# Side-chain replacements in a nanobody against glutaredoxin 2

The surface in question on Actinomycetes glutaredoxin 2 comprises a helix, a short loop and the strand that follows. It mixes hydrophobic and charged side chains with backbone groups able to form hydrogen bonds.

Target sequence: MKATLGITLIGRQGCHLCEEAQNILAGVIARFAAENPLIEYVIDDVDVDSDLELRDKYSDEVPVLLINGQQVAFLKFDADRIYSRLGDFAKN

Starting nanobody: QVQLVESGGGLVQAGGSLRLSCAASGATSILIVETWFRQAPGKEREFVAAVVRSGGTTTYLPSVKGRFTISRDNAKNTVYLQMSSLKPEDTAVYYCGGLSFVRGGGLYPYKYWGQGTQVTVSS

Modelled complex:
């Protein structure tokens, strides 16, 4: 049975921090996925303004990163920390 | 459809340099990250370097950091891997690959691969 990592990036159009977060996340995932080829990845890029519940919960925190539904980063992303958290979730 | 073609490999003495090229063609706008891998005989493929297409963020395998540089020429749709201070353990077939979103919510990392280019570093 393959482990699956669900990765959700919640952001907003025109948001400079969100653009930076996308770039950091893409680089981290590229390396992590290459080093963990047996893991299955599901990645969503979600507009916080597309859903009232998302906006109520996350609008002041974007960009927000969820791994398997748990928030692991917001506002400013740290590549090394995110890489480490991907490893933590992959063990389960 | 995306096609990736590697070139620039060869035989080089330890301490030497090579520049690999990965030319992309077809529906290349679906690529988010362009990546170099390598595979030595009898070993699993190994991540080497990646460049994010938007913004240009780069990531490297620790053992090549400082010796290899990945870069992208947007006008030519080409990614380069500049390799210097080459060591015999860098000997491998080098592949470029692409990370893209798959419609339907799944990421299908590295569905697109080139044919590879051989790099041989002699001592």
């Amino acid at each position: 049975m393959k482990a699956t990592l669900g990765i959700t990036l919640i952001g907003r159009q025109g948001c400079h921090l969100c653009e930076e977060a996308q770039n950091i996340l893409a680089g981290v995932i590229a390396r992590f996925a290459a080093e963990n080829p047996l893991i299955e990845y599901v990645i969503d890029d979600v507009d916080v303004d597309s859903d009232l519940e998302l906006r109520d919960k996350y609008s002041d925190e974007v960009p927000v990163l969820l791994i398997n539904g748990q928030q692991v980063a917001f506002l400013k992303f740290d590549a090394d920390r995110i890489y480490s958290r991907l490893g933590d979730f992959a063990k389960n | 459809q995306v096609q990736l073609v590697e070139s620039g490999g060869g035989l080089v003495q330890a301490g030497g340099s090579l520049r690999l090229s990965c030319a992309a063609s077809g529906a290349t706008s679906i690529l988010i990250v362009e990546t170099w891998f390598r595979q030595a005989p009898g070993k699993e493929r190994e991540f080497v370097a990646a460049v994010v297409r938007s913004g240009g963020t780069t990531t490297y395998l620790p053992s090549v950091k400082g010796r290899f540089t990945i870069s992208r020429d947007n006008a030519k749709n080409t990614v380069y891997l500049q390799m210097s201070s080459l060591k015999p353990e860098d000997t491998a077939v080098y592949y470029c690959g692409g990370l893209s979103f798959v419609r339907g919510g799944g990421l299908y990392p590295y569905k697109y691969w080139g044919q590879g280019t051989q790099v041989t570093v002699s001592s």

All structures here, and every gain or loss described, were computed rather than measured. Numbering is sequential along each chain, without an antibody scheme. Each candidate was built from the best design so far, called the reference, and compared with it. Replacements always belong to the binder.

## V33L and F101P

V33 in CDR1 and F101 in CDR3 had no assignable contacts, since the starting nanobody could not be placed reliably on the target. With both replaced, the modelled interface deteriorated. The placement stayed uncertain, leaving no contacts to explain the result.

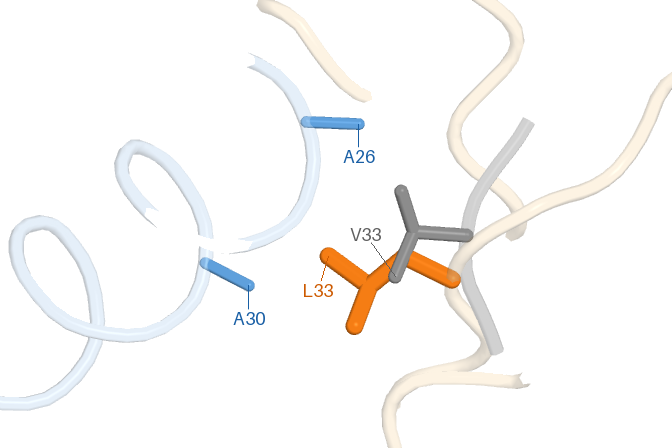
V33L near target A26 and A30, with the old side chain gray, the new one orange and target residues blue. Each close-up shows one of several predicted models, with close polar atoms joined by dashes; the text counts only contacts that most of the models share.

## L107Q

L107, in CDR3, likewise had no defined partner. Glutamine here improved the modelled interface greatly, and this candidate became the reference. A credible binding mode emerged, with the backbone of Q107 hydrogen-bonded to that of target Y41. Leucine has the same backbone groups, so the side chain probably helped indirectly, perhaps by favoring a suitable loop shape.

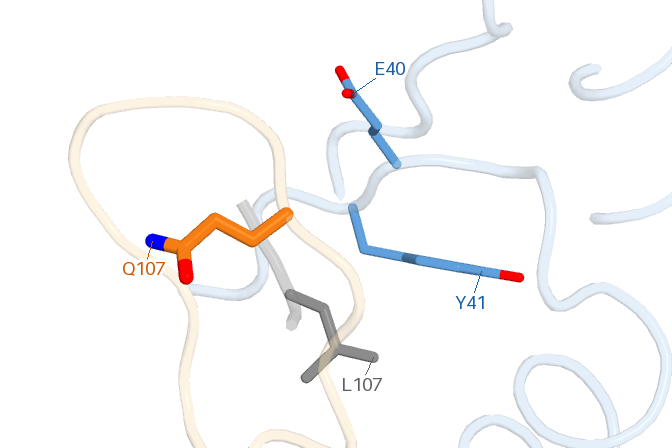
L107Q near target E40 and Y41, with the old binder laid onto the new pose.

## L99F and F101Y

In CDR3, L99 rested against target I29, and F101 against target I43, D44 and D45. The modelled interface deteriorated. F99 added target A30, but Y101 kept only I43, and binder V102 and P109 lost contacts with the strand. The extra bulk may have displaced the loop.

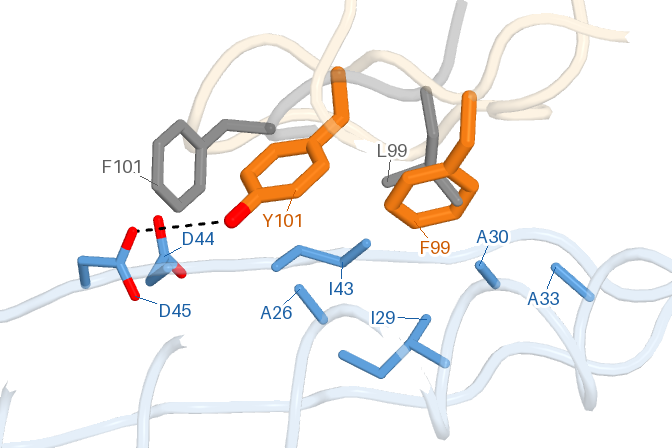
L99F and F101Y beside target I29, A30, I43, D44 and D45.

## Q107L and Y108R

Q107 held the backbone bond to target Y41, while Y108 lay against target A33, P37 and Y41 and hydrogen-bonded to the A33 backbone. A large deterioration of the modelled interface followed. The binder no longer docked convincingly, consistent with the return of leucine at 107, though arginine may have contributed.

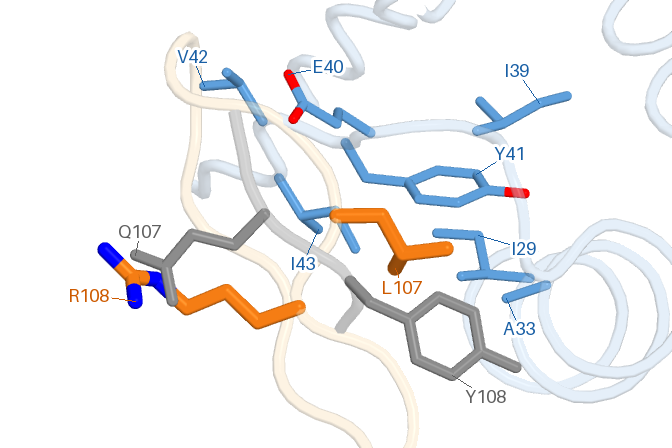
Q107L and Y108R near target A33 and Y41, with the variant laid onto the earlier design's pose.

## F101I and V102I

F101 covered target I43 through D45. V102 touched target Y41 and V42 and formed a backbone bond with I43. The modelled interface deteriorated sharply, and no dependable placement remained. Isoleucine branches close to the backbone and may have fitted poorly at either position.

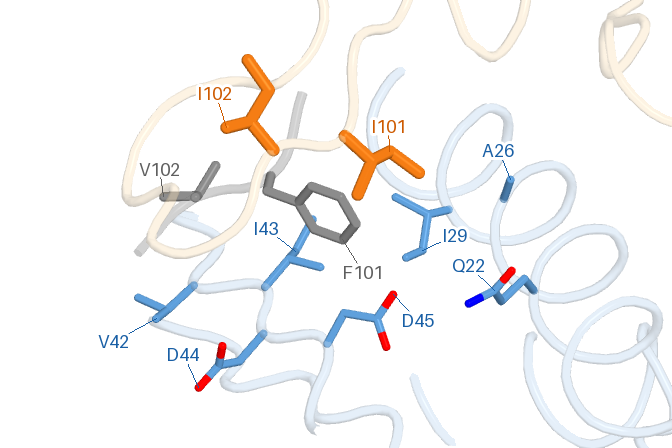
F101I and V102I near target V42, I43, D44 and D45.

## A50Y and R103N

A50 in CDR2 only grazed target A30, and R103 in CDR3 formed a salt bridge with target D44. This pair made the modelled interface deteriorate. Y50 reached target G27, A30 and R31, bonding to the G27 backbone, while N103 hydrogen-bonded to D44. Losing the charge pair, along with binder F47's contact with R31, may have outweighed those additions.

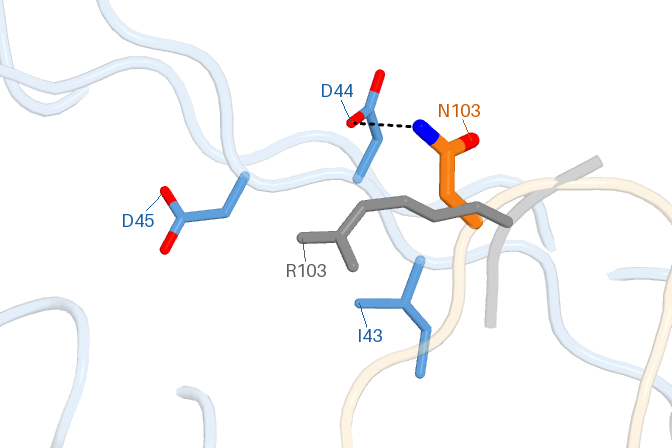
R103N beside target I43, D44 and D45.

## G106P and Y108K

G106 in CDR3 brushed target T4 and E40 through V42, and Y108 leaned on target A33, P37 and Y41. The modelled interface improved, making this the new reference. P106 settled against E40 and V42, and K108 against target L38 and E40. Elsewhere, binder S54 gained a backbone hydrogen bond to target N23, L99 reached A30, and F101 traded D44 and D45 for I29. Proline may have stiffened the loop and lysine may have suited the acidic E40, but their effects were not separated.

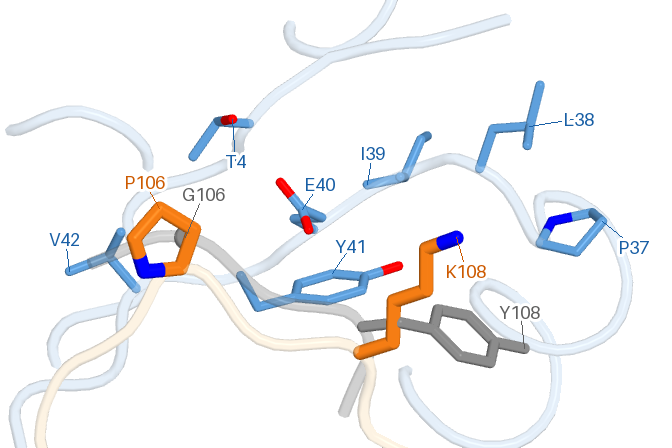
G106P and Y108K near target T4, L38, E40 and V42.

## V102P and R103K

V102 now touched target I43 only lightly, while R103 still paired with D44. The modelled interface deteriorated. P102 had no lasting contact, K103 merely skimmed target D45, and the backbone bond between binder G104 and I43 disappeared. Proline may have bent the loop away from the strand, and the lost salt bridge could also have mattered.

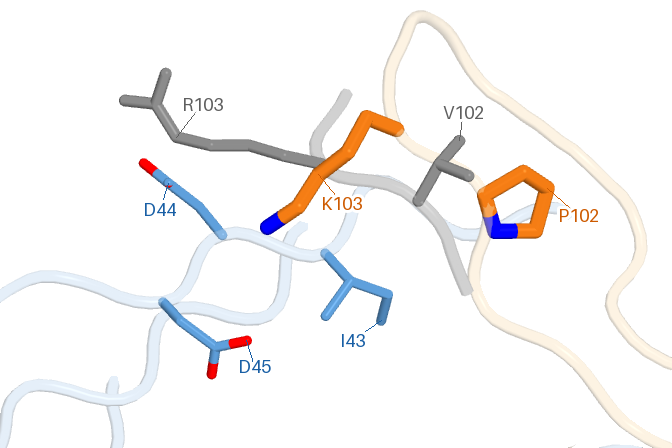
V102P and R103K near target I43, D44 and D45.

## V52I and L99F

Both residues faced the target helix, V52 of CDR2 at N23 and A26, and L99 at I29 and A30. Enlarging them caused a severe deterioration of the modelled interface, with no reliable docking. Both candidates containing F99 had lost ground, suggesting limited room, although it was never tried alone.

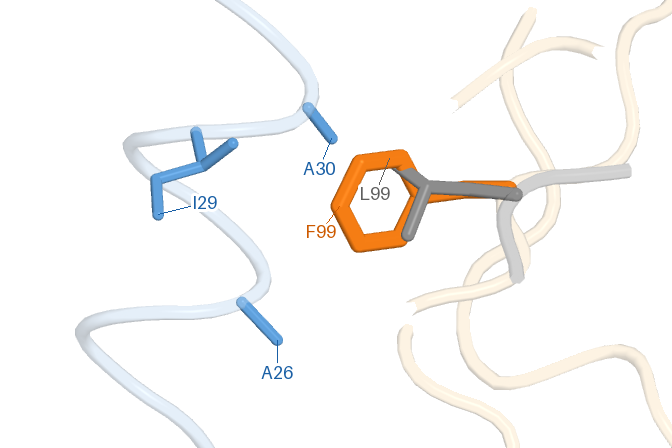
L99F beside target A26, I29 and A30.

## P106Y and Q107M

P106 sat against target E40 and V42, next to Q107's backbone bond with Y41. Here the modelled interface deteriorated greatly. Y106 kept only V42, M107 touched target I43 instead of bonding to Y41, and R103's salt bridge vanished. The loop appeared to have slipped out of alignment with the strand.

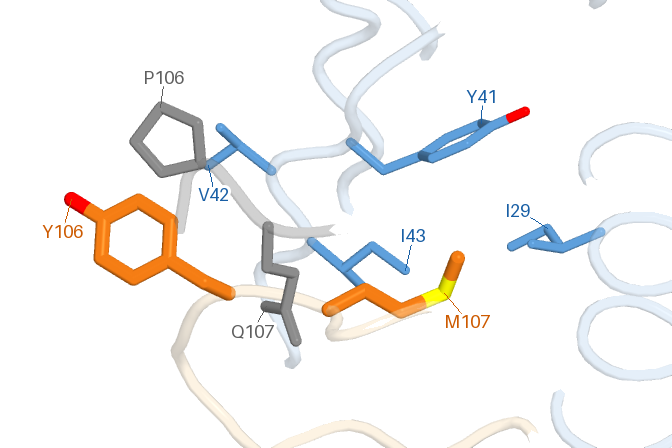
P106Y and Q107M near target Y41, V42 and I43, with the old binder laid onto the new pose.

## R103K and Q107S

R103 supplied the salt bridge to target D44, and Q107 the backbone bond to Y41. The modelled interface deteriorated. Serine preserved that bond, but K103 bonded to the target's D45 backbone instead of pairing with D44, and F101 left Y41. Keeping a positive charge was apparently not enough to reproduce arginine's interaction.

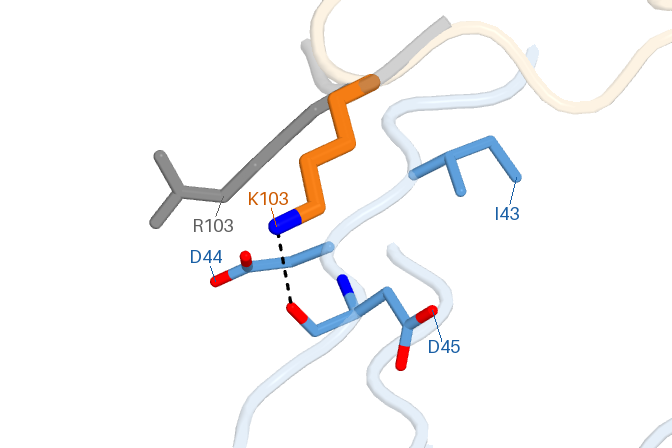
R103K beside target I43, D44 and D45.

## K108Y and P109R

K108 lay along target L38 and E40, and its CDR3 neighbor P109 against target A33 and Y41. The result was a steep deterioration of the modelled interface, leaving the binder's position uncertain. Since an earlier reference had docked with Y108, the likelier cause was a long, charged arginine in proline's compact site.

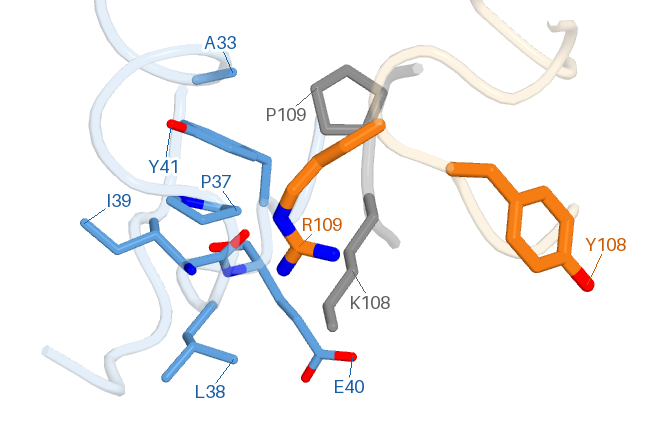
K108Y and P109R near target A33, L38, E40 and Y41, with the variant laid onto the earlier design's pose.

## F101G

F101 spanned target I29, Y41 and I43, bridging helix and strand. Removing its side chain made the modelled interface deteriorate heavily. Glycine held no persistent contact, and the bonds from binder S54 to N23 and from G104 to I43 were lost too. This single replacement suggested that hydrophobic filling here supported the wider interface.

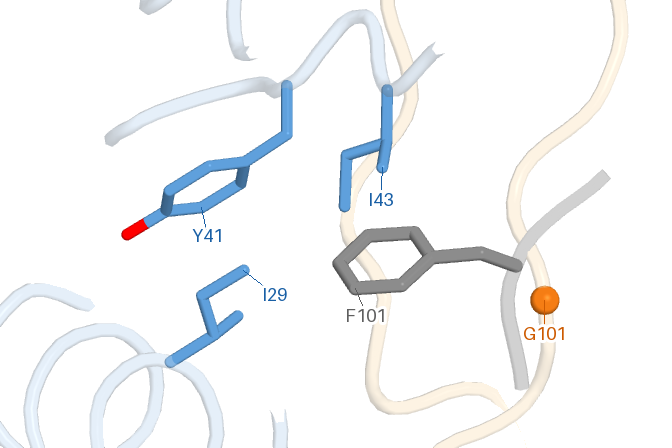
F101G beside target I29, Y41 and I43.

## R103F and P109A

R103 paired with target D44, and P109 nestled against A33 and Y41. The modelled interface deteriorated markedly. The binder shifted: F103 met target D45, A109 and Q107 made backbone bonds with Y41 and I43 respectively, and K108 formed a salt bridge with E40. Binder V52, S54 and L99 lost helix contacts, which the new strand bonds seemingly could not offset.

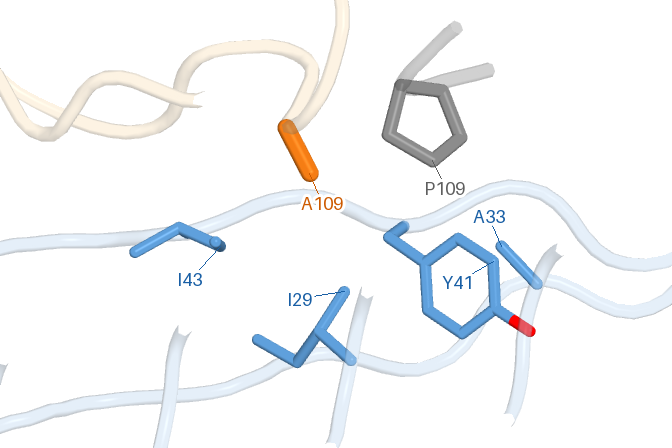
P109A near target I29, A33, Y41 and I43.

## T57S and Y110F

T57 in CDR2 made glancing contact with target N23. Y110 in CDR3 lay over target A30, A33 and A34, hydrogen-bonding to the A30 backbone. Though both replacements were conservative, the modelled interface deteriorated greatly. S57 had no stable partner, F110 touched I29 and A33 without the hydrogen bond, and framework F37 and F47 lost target A34 and R31. The tyrosine hydroxyl had plausibly held the binder in place along the helix.

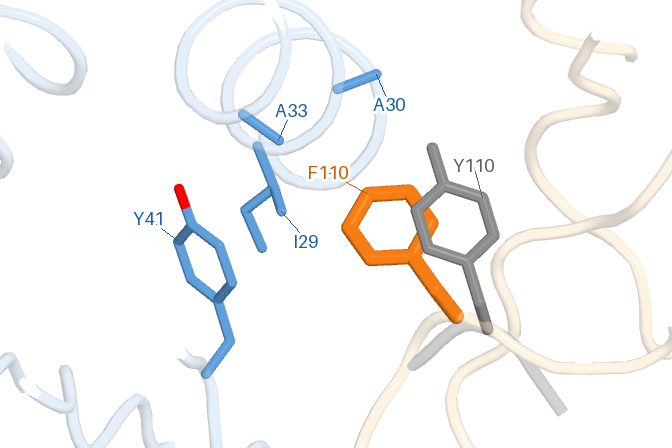
Y110F near target I29, A30 and A33, with the old binder laid onto the new pose.

## S54K and F101L

S54 in CDR2 bonded through its backbone to target N23, and F101 touched I29, Y41 and I43. The modelled interface improved, and the candidate became the reference. K54 kept the backbone bond, while L101 retained I29 and I43 but not Y41. Leucine may have fitted between the isoleucines more comfortably, but the contacts did not explain the gain or reveal which replacement produced it.

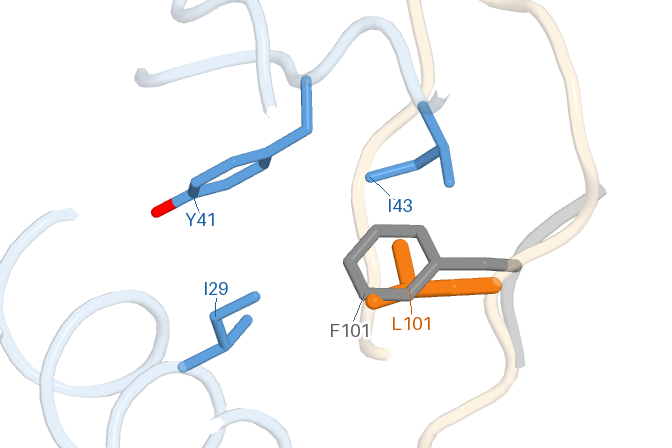
F101L beside target I29, Y41 and I43.

## What this target wants from a binder

The last reference was the best design overall, carrying S54K, F101L, G106P, L107Q and Y108K. Its modelled interface was greatly improved over the start and confidently placed.

Final nanobody: QVQLVESGGGLVQAGGSLRLSCAASGATSILIVETWFRQAPGKEREFVAAVVRKGGTTTYLPSVKGRFTISRDNAKNTVYLQMSSLKPEDTAVYYCGGLSLVRGGPQKPYKYWGQGTQVTVSS

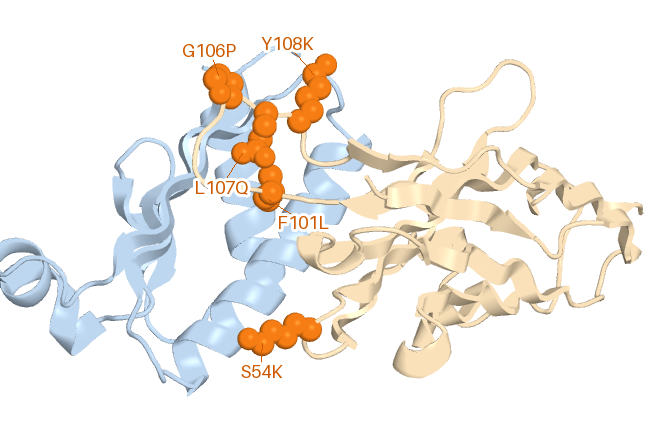
The final complex, with the target pale blue, the binder pale orange and side chains differing from the start as orange spheres.

The predictions favored a binder that held helix and strand together. Along the strand, binder G104 and Q107 made backbone bonds with target I43 and Y41, with glutamine clearly preferred over leucine at 107. Compact prolines at 106 and 109 and lysine at 108 covered the nearby surface. Arginine was favored at 103, near the target's aspartates, although it finally bonded to the D45 backbone rather than pairing with D44.

On the helix, the predictions favored moderate hydrophobic side chains: binder V33, V52 and L99 against target A26, I29 and A30, with L101 bridging to I43. Y110 offered both a ring and a hydroxyl for the A30 backbone, K54 bonded to N23, and framework F37 and F47 covered target R31 and A34.

The clearest thing to avoid was emptying position 101. Paired replacements also argued, less conclusively, against phenylalanine at 99 or 110, proline at 102, giving up P106 or P109, and gaining strand contacts at the helix's expense.